Mutational analysis of a nanobody designed against RusA

An arginine projects from a helix of the endodeoxyribonuclease RusA, placing a positive charge beside a histidine and a stretch of largely nonpolar surface. This site was the target of a nanobody (VHH) whose variants were each compared with the working design, the best obtained up to that point. All structures and effects reported here were predicted by a structural model and, though plausible, have not been tested experimentally.

Target sequence: MTTFFMPMIPPTSTHQQQGHTVDKHGVHHFYKRNNGEAEAKLAAHLMKHIPEQPYHGAVQVIVKWCYPIKAKHQDGEPYTNKPDVDNLCKALFDIMTRLHYWGDDKQIYSAVVEKYWADVPGVFVQITEAEKEELK

Starting nanobody: ELQLVESGGGLVQAGGSLTVSCAASGDIFSIAVMGWSRQAPGKERELVAEILVNGRTFYADTVKGRFTISRDNAKNTLYLQMNSLKPEDTAMYYCAAFTITPRGVNDHWGQGTQVTVSG

Co-folded model of the target and the binder:
Amino acid sequence: MTTFFMPMIPPTSTHQQQGHTVDKHGVHHFYKRNNGEAEAKLAAHLMKHIPEQPYHGAVQVIVKWCYPIKAKHQDGEPYTNKPDVDNLCKALFDIMTRLHYWGDDKQIYSAVVEKYWADVPGVFVQITEAEKEELK
Amino acid sequence: ELQLVESGGGLVQAGGSLTVSCAASGDIFSIAVMGWSRQAPGKERELVAEILVNGRTFYADTVKGRFTISRDNAKNTLYLQMNSLKPEDTAMYYCAAFTITPRGVNDHWGQGTQVTVSG
């Protein structure tokens, strides 16, 4: 099991999913420097938490995107602004795959992805390998 | 701009050895991962081996024990030593790099070098 927290302001903008003619070999730069800066910060943090060995089996990934509180929001309140959780997931899992957290993101059989307003901004990540019964 | 130029491909007999090289120039300090992928005719591109900037290496199961990836930091050159070559190793071999800059993350590819294993 791998668990860590990346203290940072999570991405506040991402691009919508486009046709990716340059699939997993090219992160297309279809727009916006701001999106690129957030991915750079994610990648820099993820470099520090690479498991000693890539996960080879099926994995569950729990991700909590914690945004700094604004206005009258409270710690732990669901964050319902953009970006969408699927776009955040794609960015994070693509970088984790490139950094050898696992061999292929198809190994992710379960992803729990949540967004919150929080006193401490950052990204919580927990990776758990599915425990197969040795009797199976 | 990061540039990747492969060399050292060629024709080799089964059971033989070959070393392919990739020279990196330009923004080389942004490289977090370098490696080799290959594509045989009619097949999807597959990862062969990668080396992280901290020196950790990763190999596809199909090449473990036969191939060795290494990097010469003084020359900014990536190597793939291929031993005990088999006809199924025949492919175009591409050098690749994953870079992290203040502006984002990117994948870069060389043009490829052909490796053909006969016999």

Residues are numbered sequentially along each chain, without an antibody numbering scheme. In the starting model, binder E50 and D107 formed salt bridges with that arginine, target R98, and binder F98 lay against it. CDR2 faced target P51, E52, P54 and H100, while CDR1 and CDR3 met the helix bearing target A40, A43 and M47.

(1) R56M+R103I replaced two arginines. R56 in CDR2 had hydrogen-bonded to the backbone of target P51 and E52, and R103 in CDR3 had grazed target G36 and E37. Predicted affinity was essentially unchanged, and the starting design was retained. In a shifted pose, M56 lay against target I50 and E52, so nonpolar contact may have compensated for the lost hydrogen bonds.

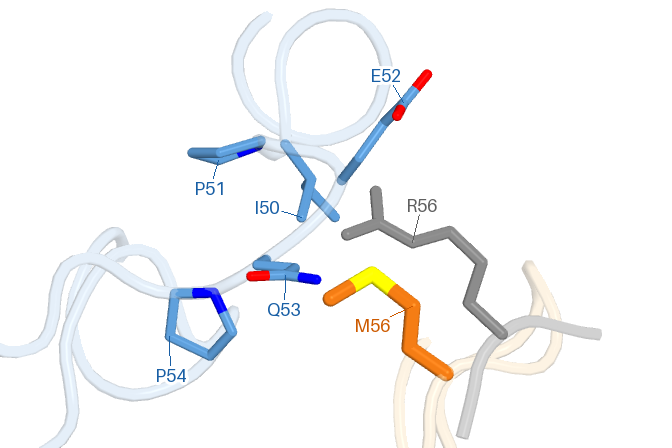
R56M near target I50, P51 and E52, with the old side chain in gray, the new one in orange and target residues in blue. Each close-up shows one of several predicted models, with close polar atoms joined by dashes; the text goes by what most predictions agree on, which may be fewer bonds.

(2) F98I+R103K altered the CDR3 phenylalanine resting on target R98 and L99, together with the peripheral arginine. Computed binding went down sharply, and the variant was discarded. The model could not place it reliably. Loss of the broad aromatic face seemed a likelier cause than the conservative lysine substitution, although the two were not separated.

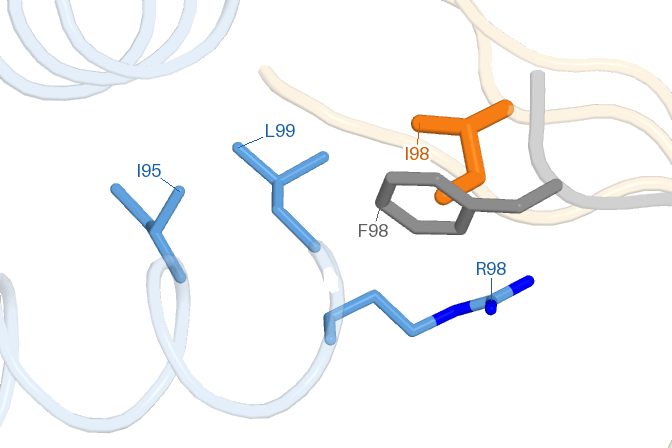
F98I beside target I95, R98 and L99.

(3) F58Q+I100Y changed a CDR2 ring that covered target P54 and H100 and a CDR3 isoleucine seated on target A40, A43 and M47. The variant came out far behind in the prediction and was dropped. No dependable binding geometry emerged, and either mutation could have been responsible.

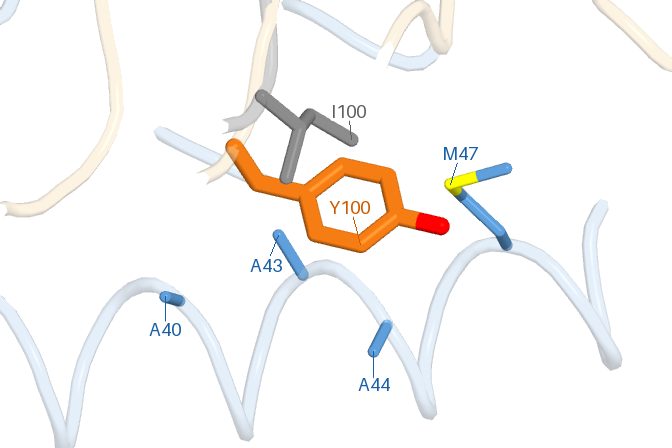
I100Y beside target A40, A43, A44 and M47.

(4) R103D+G104N modified adjacent CDR3 residues, the arginine skimming target G36 and E37 and the glycine sharing a backbone hydrogen bond with G36. The prediction was about level, so neither mutation was kept. D103 made a backbone hydrogen bond with target E37, while N104 only brushed G36 and A40, suggesting that one bond had replaced another.

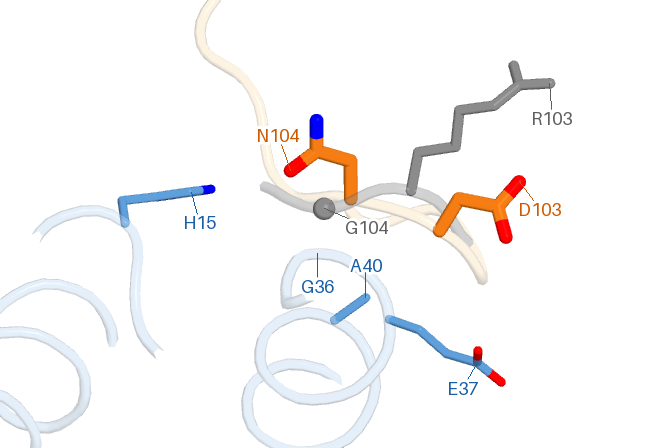
R103D+G104N near target G36, E37 and A40.

(5) A32K+A96Q lengthened two alanines, one in CDR1 touching target M47 and one in CDR3 with no consistent target contact. Predicted affinity increased, and this variant became the working design. Binder K32 still met M47, Q96 just reached target R98, and binder V105 and D107 gained packing against target I95 and R98, respectively. The longer side chains may have produced a closer fit, but neither could be credited alone.

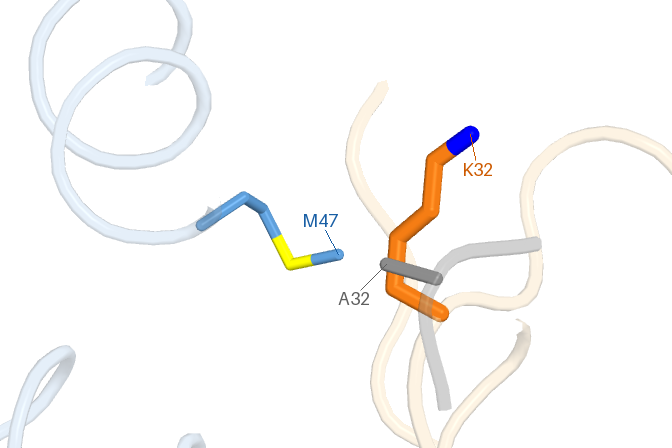
A32K beside target M47.

(6) I100Y, now on its own, replaced the CDR3 isoleucine facing target A40, A43 and M47. It was predicted to destabilize the complex severely and was not adopted. The binder's placement became uncertain. Alanines leave a shallow, nonpolar patch on a helix, which probably accommodated isoleucine but left too little room for a long, rigid phenol.

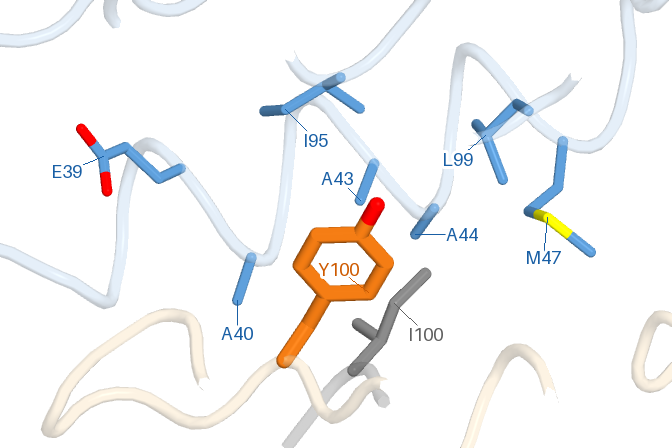
I100Y among target A40, A43, M47, I95 and L99.

(7) F58Q alone exchanged the CDR2 ring lying on target P54 and H100 for an amide. Computed binding went down, and phenylalanine was retained. Q58 kept contact with H100 but lost P54, suggesting that a flat ring spanned the proline and histidine better than a flexible polar chain.

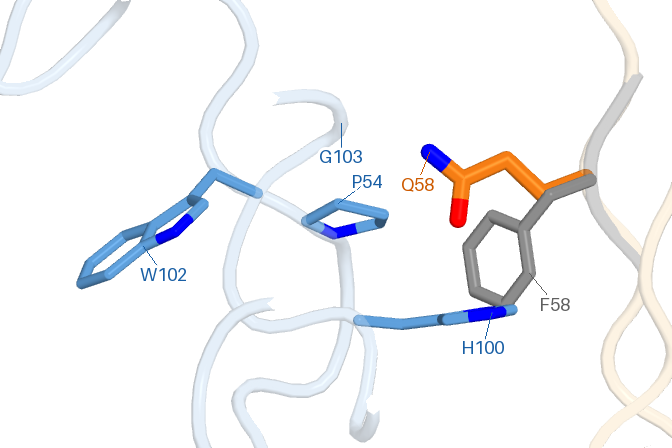
F58Q near target P54 and H100, with the old binder laid onto the new pose.

(8) E50H+F58N altered the same ring and the CDR2 glutamate that paired with target R98 and hydrogen-bonded to target H100. The combination was expected to reduce affinity greatly and was rejected. The pose moved: H50 kept the bond to H100 but made no salt bridge, N58 met only target P54, and binder V105 left target I95. Losing the charge pair probably compounded the loss of the ring.

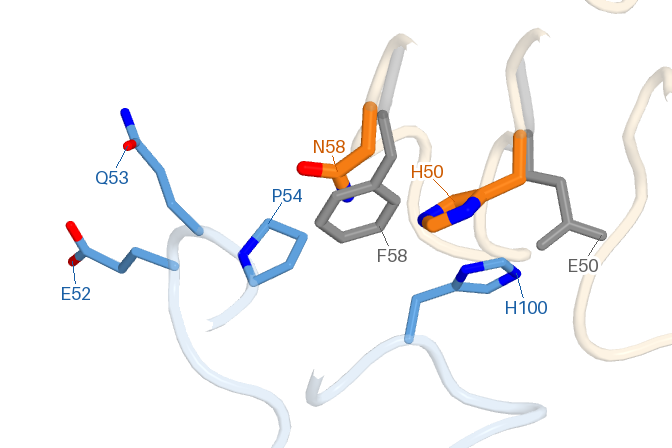
E50H+F58N near target E52, P54 and H100, with the old binder superposed on the new pose.

(9) L52A+F98Q changed a CDR2 leucine in slight contact with target I50 and H100, and the CDR3 phenylalanine now nestled against target I95, R98 and L99. Predicted affinity decreased steeply, leaving the working design in place. No reliable complex was obtained. As in variant 2, removal of the ring was the plausible cause, though again it was not the only change.

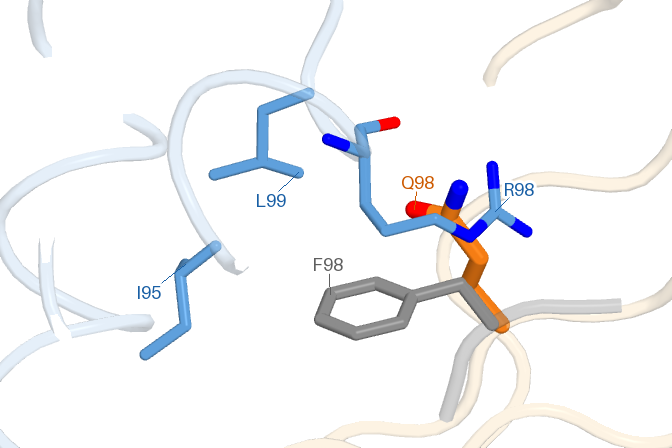
F98Q beside target I95, R98 and L99, with the variant laid onto the earlier design's pose.

(10) V53Y enlarged a CDR2 valine that only just reached target M47. The variant came out about even in the prediction and was not carried forward. Y53 made fuller contact with the methionine, but this extra packing apparently brought no net benefit.

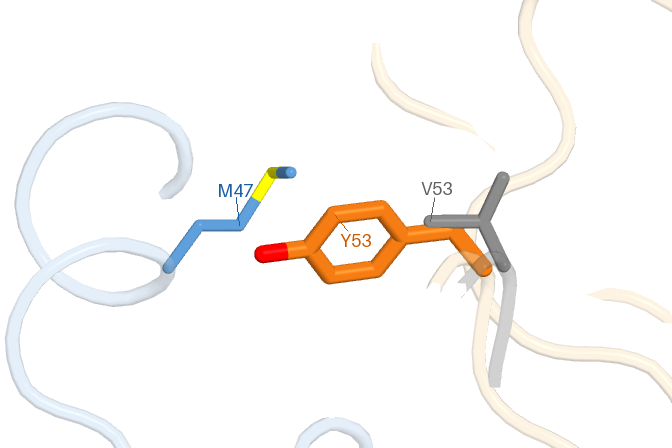
V53Y beside target M47, with the old binder laid onto the new pose.

(11) E50D removed one methylene from the CDR2 acid that engaged target R98 and H100. The mutation was expected to enhance affinity and entered the working design. D50 preserved both the salt bridge and the hydrogen bond, while binder V33 gained contact with R98 and binder I100 lost target M47. The shorter acid may have let the nanobody settle closer around the arginine.

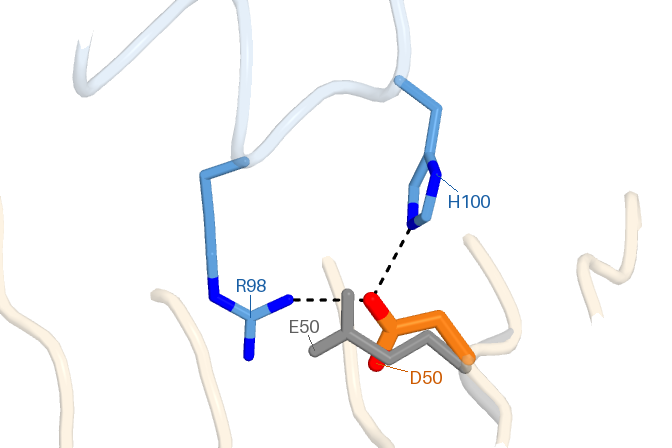
E50D with target R98 and H100, the old binder superposed on the new pose.

(12) R103Q+H108W changed two CDR3 residues, the first now bonded through its backbone to target G36 and the second lightly touching target F30 and Y31. Computed binding held steady, and the pair was set aside. Q103 kept the backbone bond, which needs no particular side chain. W108 lay against Y31 and binder I100 regained target M47, without evident advantage.

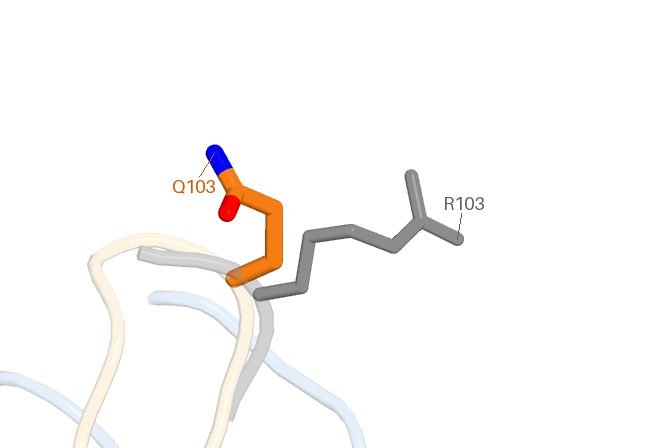
R103Q, with no target residue close enough to be drawn.

(13) R56K substituted the CDR2 arginine that hydrogen-bonded to the backbone of target P51 and E52. Predicted affinity scarcely moved, and arginine stayed. K56 bonded to E52 alone. Together with variant 1, this suggested that these hydrogen bonds were replaceable.

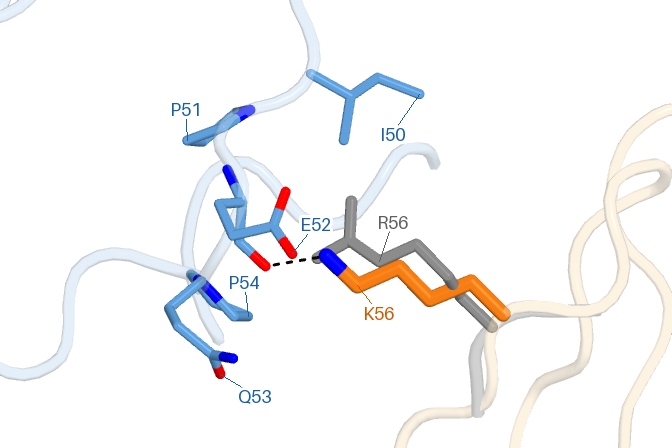
R56K near target P51 and E52.

(14) F58Y+D107H added a hydroxyl to the CDR2 ring on target P54 and H100, and replaced the CDR3 aspartate that formed a salt bridge with target R98 and a backbone bond with target K32. The variant came out ahead in the prediction and became the working design. Y58 retained both ring contacts. H107 gave up the salt bridge but kept the backbone bond and rested against both K32 and R98. With binder D50 still pairing with the arginine, packing may have served as well as a second charge, although the gain could not be assigned to either mutation.

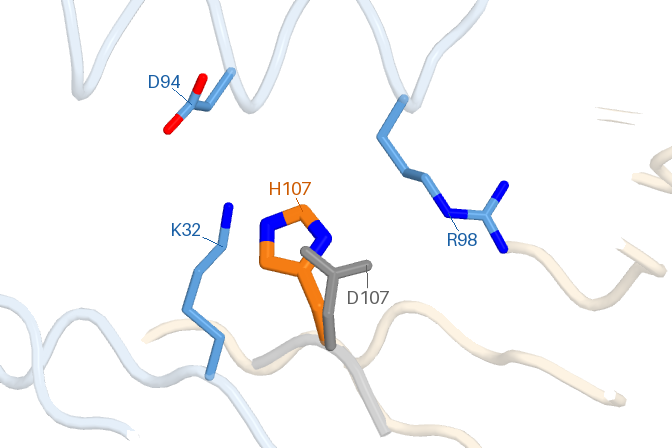
D107H among target K32, D94 and R98.

(15) Q96Y+G104Q enlarged two CDR3 residues, the glutamine lying against target R98 and the glycine loosely adjoining target N34, N35, G36 and A40. The pair was predicted to destabilize the complex and was not kept. Y96 still met R98, and Q104 contacted target R33 and hydrogen-bonded to N35. However, binder V33 lost R98 and binder Y58 lost target P54, so the added bulk may have bought peripheral contacts at the expense of central ones.

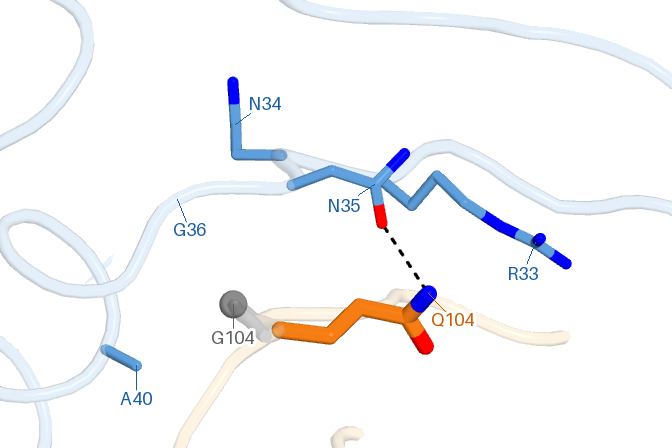
G104Q near target R33, N34, N35 and G36.

(16) Y58R+F98Y altered the CDR2 ring on target P54 and H100 and the CDR3 ring on target I95, R98 and L99. Predicted affinity decreased, and the working design stood. R58 hydrogen-bonded to the backbone of target T97 and W102 but left P54, Y98 kept only R98, and binder D50 lost its salt bridge. The new polar contacts apparently could not offset the disturbance around the target arginine.

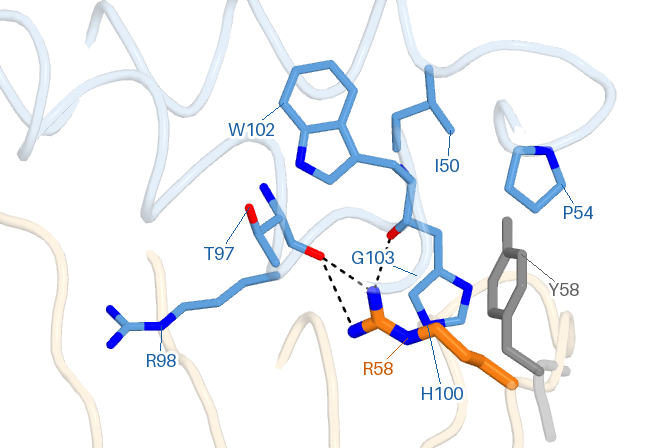
Y58R near target P54, T97, H100 and W102.

(17) K32I replaced the CDR1 lysine lying along target M47. Computed binding went down markedly, so lysine was retained. I32 still touched M47, and the only loss elsewhere was the packing of binder H107 against target K32. These contacts did not explain so large an effect. Since both alanine and lysine had been accommodated, branching close to the backbone may have been unfavorable.

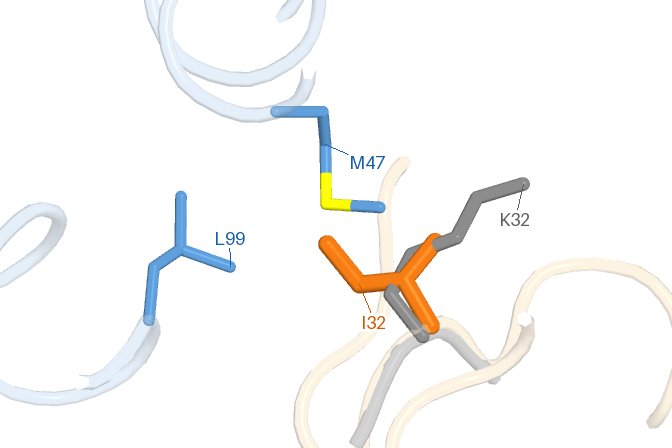
K32I beside target M47 and L99.

(18) V33W+I100Y introduced aromatic residues at the CDR1 valine touching target R98 and the CDR3 isoleucine on target A40 and A43. The variant fell far behind in the prediction and was discarded. The model found no trustworthy arrangement for it. I100Y had produced the same result alone, so the effect of tryptophan could not be judged.

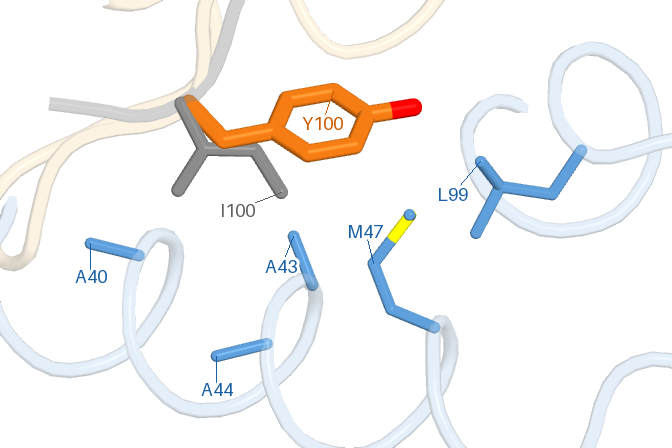
I100Y near target A40, A43 and M47, with the variant laid onto the earlier design's pose.

The best design overall was variant 14, which carried A32K+E50D+F58Y+A96Q+D107H and came out far ahead of the starting nanobody in the prediction, with a confidently modelled interface.

Final nanobody: ELQLVESGGGLVQAGGSLTVSCAASGDIFSIKVMGWSRQAPGKERELVADILVNGRTYYADTVKGRFTISRDNAKNTLYLQMNSLKPEDTAMYYCQAFTITPRGVNHHWGQGTQVTVSG

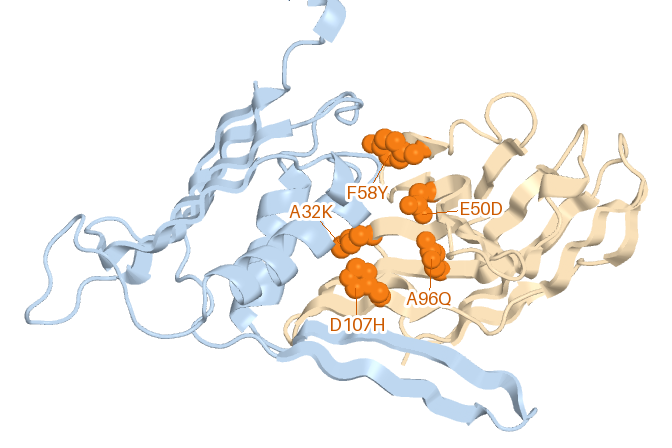
The whole final complex, with the target in pale blue, the binder in pale orange and side chains that differ from the start as orange spheres.

Taken together, the predictions favored a binder that surrounded target R98. A short acid at binder position 50 supplied the salt bridge and a hydrogen bond to target H100, while binder V33, Q96, F98 and H107 enclosed the arginine, and a second acid at 107 was dispensable. Around this center, the preferred binder residues were phenylalanine at 98 for target I95 and L99, an aromatic ring at 58 for target P54 and H100, isoleucine at 100 for the helical alanines, and an unbranched residue such as lysine at 32 beside target M47. Backbone hydrogen bonds from binder R103, V105, H107 and W109 to target G36, N34, K32 and F30 extended the modelled interface.

Binder positions 53, 56, 103 and 108 tolerated substitution without predicted gain. The predictions argued most directly against tyrosine at 100, isoleucine at 32 and glutamine at 58. With less certainty, because the mutations came in pairs, they also disfavored replacing binder F98, removing the acid at 50, and enlarging 96 and 104 together.